# Changing a minibinder against a polyketide cyclase

The target is a polyketide cyclase from the Terrabacteria group.

Target sequence: MSNELVIEAPEGLPFLDYSREFDAPVKALFRAYTDRELFEQWFGPEGMPLAVHRFDPQTGGGFRYVVQGPDQEWGFHGVYHEVRPDELIIQTYQFEQDPAGGVSLEFQRFEELPDGRSRISVHGISPSVASRDALDGMREGIKDDFDALEKVLARGIPVGA

Starting binder: MERVRIVFKDKETGERYAKEYPEEEFDEFKREKYLQYKDTLDEAEAYRQILKDLLKEFKEAYQ

Structure prediction before any mutation:
Amino acid sequence: MSNELVIEAPEGLPFLDYSREFDAPVKALFRAYTDRELFEQWFGPEGMPLAVHRFDPQTGGGFRYVVQGPDQEWGFHGVYHEVRPDELIIQTYQFEQDPAGGVSLEFQRFEELPDGRSRISVHGISPSVASRDALDGMREGIKDDFDALEKVLARGIPVGA
Amino acid sequence: MERVRIVFKDKETGERYAKEYPEEEFDEFKREKYLQYKDTLDEAEAYRQILKDLLKEFKEAYQ
Repeated sequence: MSNELVIEAPEGLPFLDYSREFDAPVKALFRAYTDRELFEQWFGPEGMPLAVHRFDPQTGGGFRYVVQGPDQEWGFHGVYHEVRPDELIIQTYQFEQDPAGGVSLEFQRFEELPDGRSRISVHGISPSVASRDALDGMREGIKDDFDALEKVLARGIPVGA
Repeated sequence: MERVRIVFKDKETGERYAKEYPEEEFDEFKREKYLQYKDTLDEAEAYRQILKDLLKEFKEAYQ
């Protein structure tokens, strides 16, 4: 079993597909995406403040956050088309400082694995191959986020929270 | 009144800081600091100093 990020950018298609396994049950993994306190512990670059203007991870909800970078702000927003507990998040997402890159659609599937493990698989669809290539250039950030998520899950989910 | 939650993970210590502000108050903090620095620092330097000031206030609030 591998806890390494698997990421593929099929040539000539506007898809970005990535997945990772975690040593935690699917309910804990899903909660890390939908509980604000947990989400804040892993999501976003270390060393730069994240301004969270909206975090409403439910069907019909939305989000907006802005990374406070050293020279400028980097804003991201989207809507949650569907949030199906422990199973699926379908969301849009757009980088605000390159609006020509357009809106991407992400299908995030959560799977329970044997022995108390889980997997997330993301199928991303961009408006163009060029927009997909820009997202593929963020591979290090995706890896860093998942590495941080692994550490959060390893600490366990607080009882009675 | 809209609110914004500022989250920061210190890369060197691994400590996480999070604090919620009225959005207007956060905007005012940034504006006041920009006005303080704009005559002596270029824009990028001013922004970096504002972030340092913000992080210092976060750490002091957690003392």

All structures and affinity shifts described here are computed predictions, not laboratory observations.

## 1. What does Ile6→Met/Glu23→Phe/Tyr47→Pro do to the starting binder?

Result: It is expected to reduce affinity greatly, so the starting design remains the incumbent, or best so far. Originally, Ile6 in strand 1 touches target Ala51, while Glu23 in helix 1 and Tyr47 in helix 2 hydrogen-bond to target His53 and Gln68, respectively. The variant cannot be placed reliably. Proline may distort helix 2, but no change is isolated.

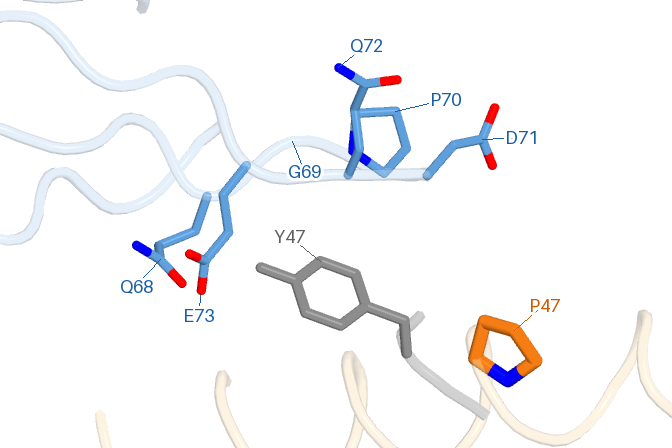
Tyr47→Pro overlaid on the earlier pose near target Gln68 and Pro70, with the old side chain gray, the new orange and target residues blue. Each close-up shows one of several predicted models, with close polar atoms joined by dashes; the description keeps to bonds found in a majority of the models.

## 2. How does Arg16→Tyr/Leu51→Lys fare?

Result: Predicted affinity is essentially unchanged, and the incumbent stays. In strand 2, Tyr16 trades arginine's salt bridges with target Glu37 and Glu40 for a hydrogen bond and packing against Glu40, which may compensate. Position 51 in helix 2 only grazes the target either way.

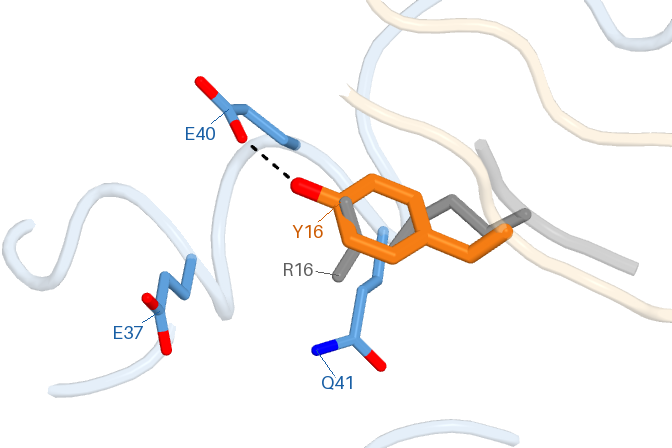
Arg16→Tyr beside target Glu37, Glu40 and Gln41.

## 3. What follows from Phe8→Tyr?

Result: This change is expected to enhance affinity and is carried forward. Both rings lie against target Gly47, Met48 and Pro49 from strand 1. The added hydroxyl has no evident partner on the target, so the contacts do not explain the gain.

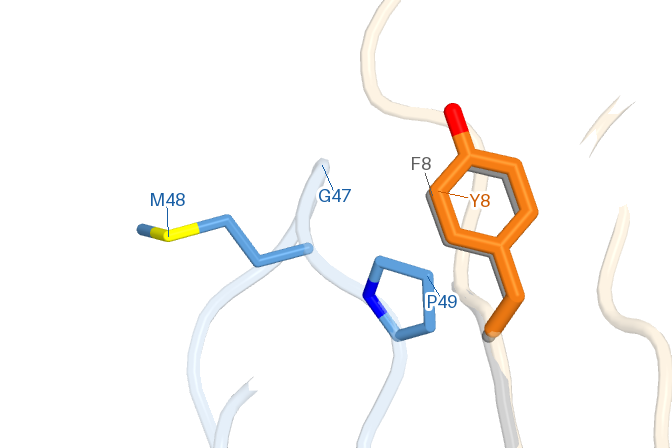
Phe8→Tyr beside target Gly47, Met48 and Pro49.

## 4. What happens with Lys11→Pro?

Result: Enhanced affinity is predicted, making this the incumbent. The loop residue gives up its contact with target Glu46, which now forms a salt bridge with binder Lys9, although Lys9 loses its hydrogen bonds to the target backbone. Binder Lys30 gains a hydrogen bond to target Gln68. Proline may help by stiffening the loop.

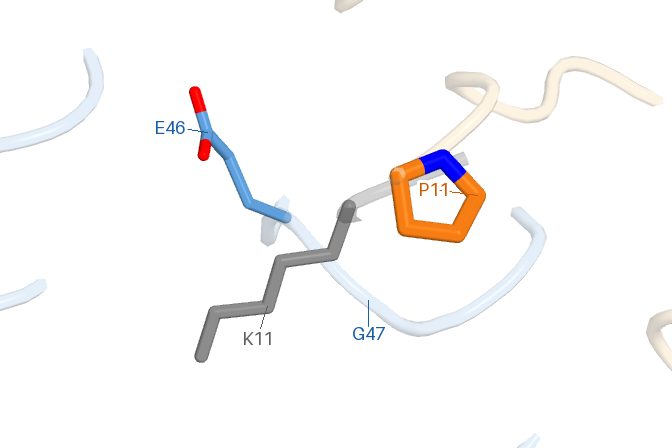
Lys11→Pro near target Glu46 and Gly47.

## 5. What is the effect of Asp27→Tyr?

Result: Affinity is expected to stay about level, and the change is not kept. Asp27 in helix 1 has no stable target contact. Tyrosine merely brushes target Ala51, His53, Gln68 and Glu73, perhaps too lightly to matter.

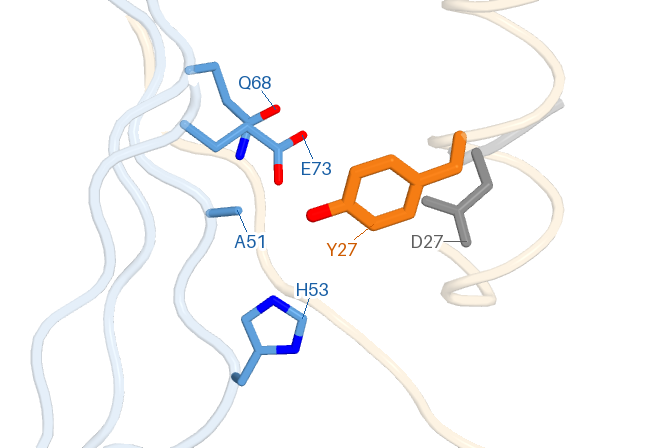
Asp27→Tyr near target Ala51, His53, Gln68 and Glu73.

## 6. How does Arg16→Tyr/Leu54→Ala compare?

Result: The pair is expected to reduce affinity sharply and is dropped. In the incumbent, Arg16 hydrogen-bonds to the backbone of target Gln41, and Leu54 in helix 2 rests against target Pro49. The variant has no dependable placement. Since Tyr16 is tolerated in variant 2, shortening Leu54 is the likelier cause, though the backgrounds differ.

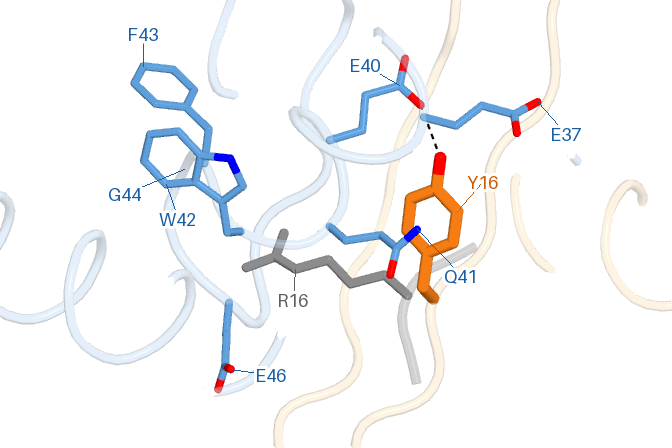
Arg16→Tyr near target Glu40, Gln41 and Phe43.

## 7. What comes of Arg5→Glu/Leu54→Met?

Result: Predicted affinity falls steeply, so the incumbent holds. In strand 1, Arg5 forms a salt bridge with target Glu40 while lying near the like-charged target Arg36. Glutamate reverses this, pairing with Arg36 but facing Glu40. Met54 loses leucine's contact with target Pro49. Either change could be responsible.

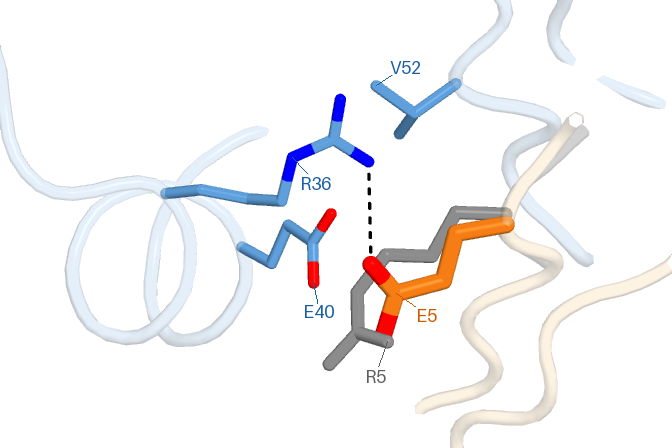
Arg5→Glu beside target Arg36, Glu40 and Val52.

## 8. What does Lys9→Glu/Tyr47→Leu do?

Result: A large reduction in affinity is expected, and neither change is kept. No reliable bound arrangement emerges. Glu9 in strand 1 replaces the salt-bridge partner of target Glu46 with a potentially repelling charge. Leu47 lacks the ring that meets target Gly69 and Pro70, and its side chain cannot hydrogen-bond.

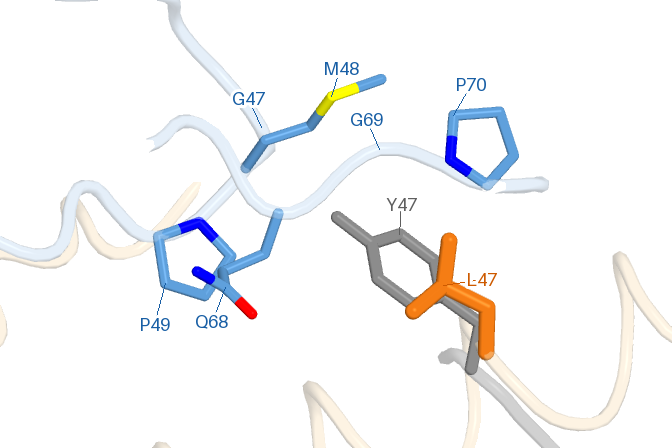
Tyr47→Leu near target Gln68, Gly69 and Pro70.

## 9. What about Lys30→Val/Leu51→Tyr/Leu54→Arg?

Result: Together they are expected to reduce affinity greatly, and the incumbent stays. Val30 in helix 1 loses lysine's salt bridge with target Glu73, and Arg54 leaves target Pro49. Tyr51 and Arg54 both hydrogen-bond to target Gln68, but the binder shifts, and its Lys9 loses the salt bridge with target Glu46. The new contacts apparently cannot offset these losses.

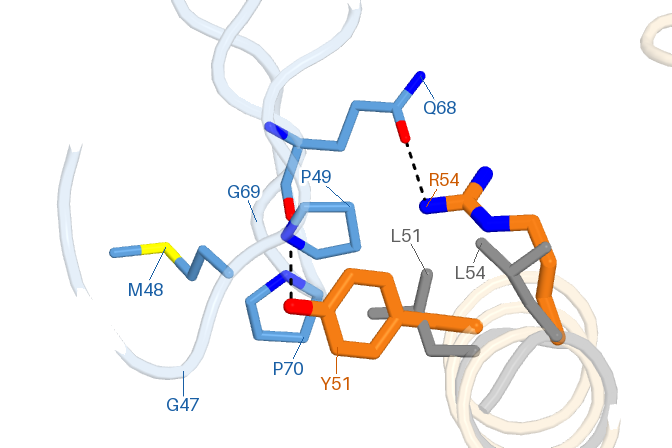
Leu51→Tyr/Leu54→Arg near target Pro49 and Gln68, with the old binder overlaid on the new pose.

## 10. How does Arg5→Leu/Lys9→Asn fare?

Result: Modelled affinity is much reduced, so the pair is set aside. Leu5 keeps the backbone hydrogen bond to target Val52, and Asn9 makes one to target Gly47. However, the salt bridges to target Glu40 and Glu46 both vanish, suggesting that positive charge matters along this strand.

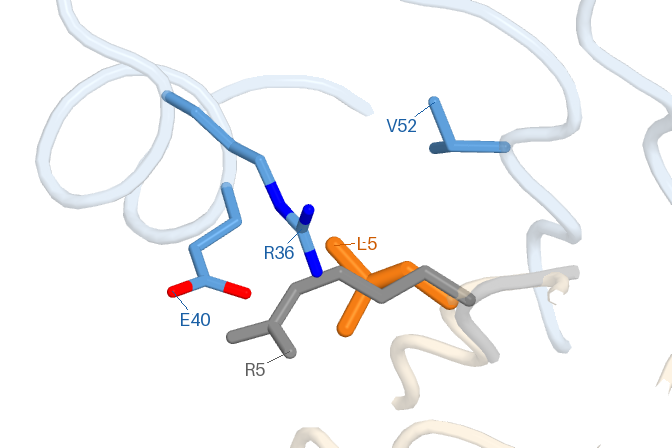
Arg5→Leu beside target Arg36, Glu40 and Val52.

## 11. What happens with Ile6→Val/Phe26→Trp?

Result: The pair is expected to enhance affinity, and both changes join the incumbent. Val6 retains the contact with target Ala51. In helix 1, the larger Trp26 settles against target Gln68, which phenylalanine scarcely reaches. Binder Lys9 also exchanges its salt bridge for hydrogen bonds to the target backbone. The added ring surface may help, but neither change is tested alone.

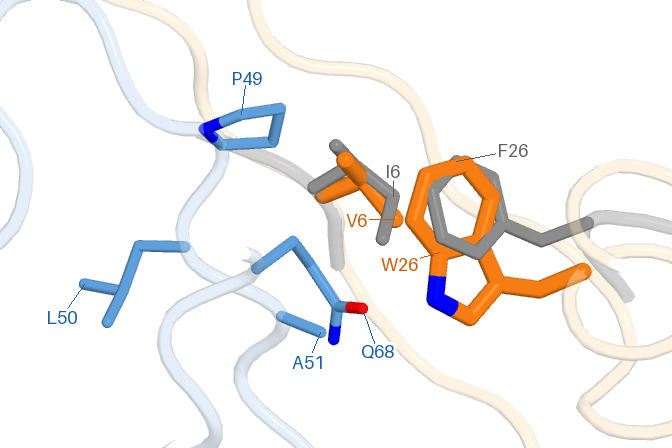
Ile6→Val/Phe26→Trp near target Ala51 and Gln68.

## 12. What follows from Arg16→Lys/Asp27→Tyr/Phe58→Leu?

Result: Predicted affinity rises, and all three are carried forward. Lys16 replaces arginine's salt bridge to target Glu40 with hydrogen bonds to the backbone of target Glu40 and Phe43, as suits an amino group near carbonyls. Tyr27 now leans on target His53, while position 58 in helix 2 has no lasting target contact before or after. Binder Lys9 regains its salt bridge. Credit cannot be assigned, and Tyr27 alone makes little difference in variant 5.

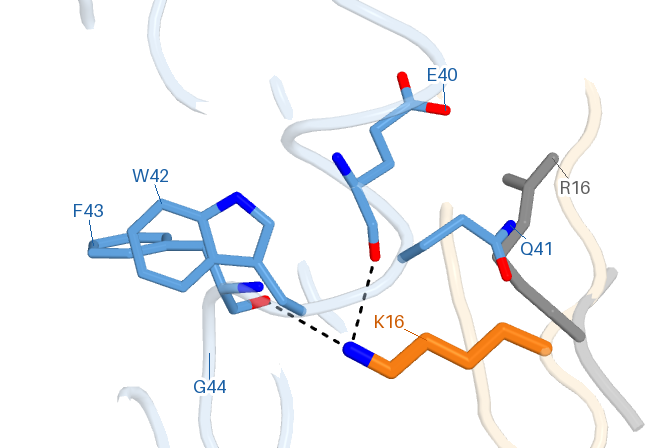
Arg16→Lys beside target Glu40, Gln41 and Phe43.

## 13. What is the effect of Leu54→Asp?

Result: On its own, it is expected to reduce affinity severely, so leucine stays. The contact with target Pro49 disappears, probably because a short, charged side chain is a poor partner for proline's nonpolar ring. This supports a role for position 54 in variants 6, 7 and 9.

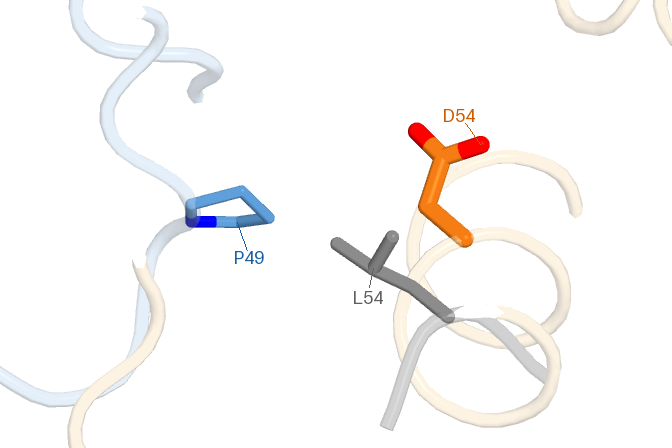
Leu54→Asp near target Pro49.

## 14. How does Val6→Met/Tyr8→Glu/Lys30→Arg compare?

Result: Far lower affinity is predicted, leaving the incumbent in place. The variant's position on the target is uncertain. Glu8 removes the ring covering target Met48 and Pro49, and Met6 may crowd target Ala51, whereas Arg30 could in principle still pair with target Glu73. Their effects cannot be separated.

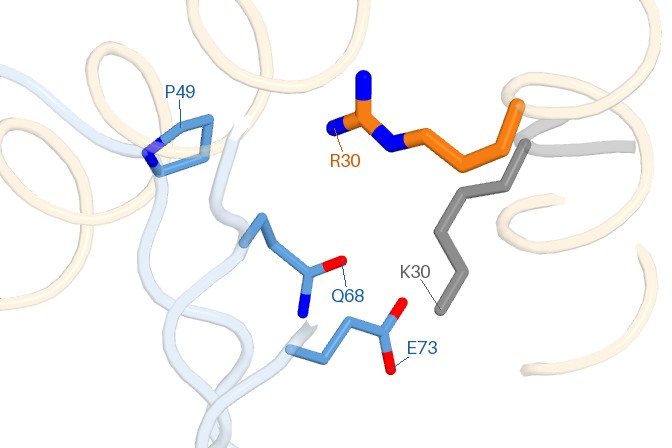
Lys30→Arg overlaid on the earlier pose near target Gln68 and Glu73.

## 15. What comes of Arg5→Trp/Val7→Ile?

Result: These strand 1 changes are expected to reduce affinity greatly and are dropped. Backbone pairing with target Leu50 and Val52 survives, and Ile7 adds packing against Leu50. Trp5 hydrogen-bonds to target Glu40 but cannot form arginine's salt bridge. Lost positive charge would fit variants 7 and 10 too, although position 5 never changes alone.

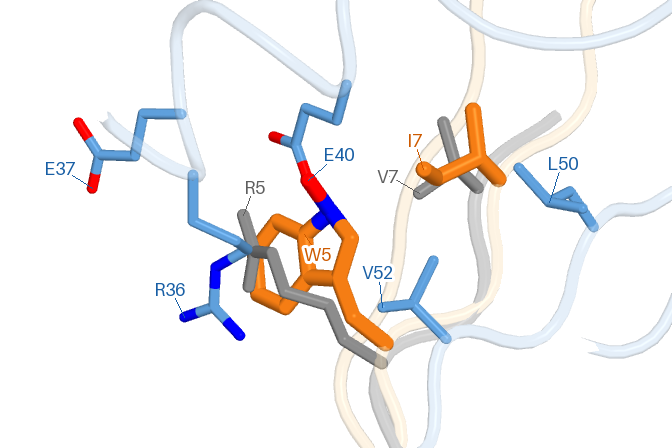
Arg5→Trp/Val7→Ile beside target Arg36, Glu40, Leu50 and Val52.

## 16. What does Lys9→Glu do alone?

Result: Expected affinity drops sharply, and lysine is retained. No trustworthy complex is predicted. The salt bridge with target Glu46 presumably gives way to repulsion, which could also account for variant 8.

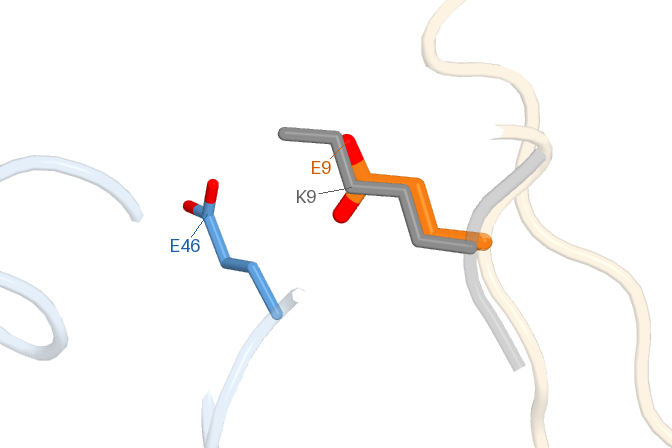
Lys9→Glu overlaid on the earlier pose near target Glu46.

## 17. What about Tyr47→Phe?

Result: The change is expected to reduce affinity, so the incumbent stands. Phenylalanine still meets target Gly69 and Pro70 and also reaches target Met48, but loses the packing and backbone hydrogen bond with target Gln68. Tyrosine's hydroxyl therefore appears useful here.

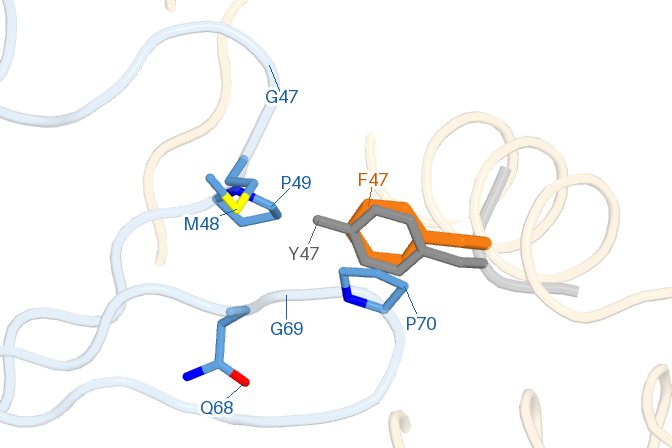
Tyr47→Phe near target Met48, Gln68, Gly69 and Pro70.

## Which design comes out best?

Variant 12 does, with predicted affinity far above the starting binder's and a confidently modelled interface. It carries Ile6→Val/Phe8→Tyr/Lys11→Pro/Arg16→Lys/Phe26→Trp/Asp27→Tyr/Phe58→Leu.

Final binder: MERVRVVYKDPETGEKYAKEYPEEEWYEFKREKYLQYKDTLDEAEAYRQILKDLLKELKEAYQ

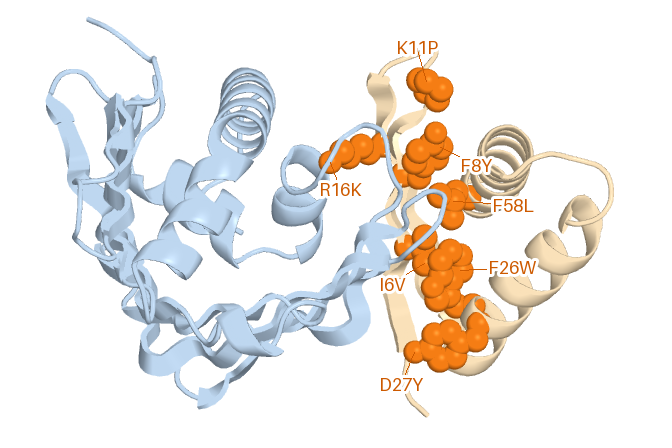
The final complex, with the target pale blue, the binder pale orange and side chains that differ from the start as orange spheres.

## What does this target want from a binder?

The predictions favor a binder strand whose positions 5 and 7 pair with the backbone of target Val52 and Leu50. Around it, they favor positive side chains facing target glutamates: most clearly Lys9 at Glu46, and less certainly Arg5 at Glu40 and Lys30 at Glu73.

They also favor Tyr8 and Leu54 against target Pro49, and Tyr47 along target Gln68 to Pro70, with proline at binder loop position 11. Binder Val6, Lys16, Trp26, Tyr27 and Leu58 are supported only in combinations.

The clearest things to avoid, by these predictions, are acidic residues at binder positions 9 and 54 and loss of the Tyr47 hydroxyl. Every variant replacing binder Arg5 or Leu54 has much lower predicted affinity, even when it gains other contacts.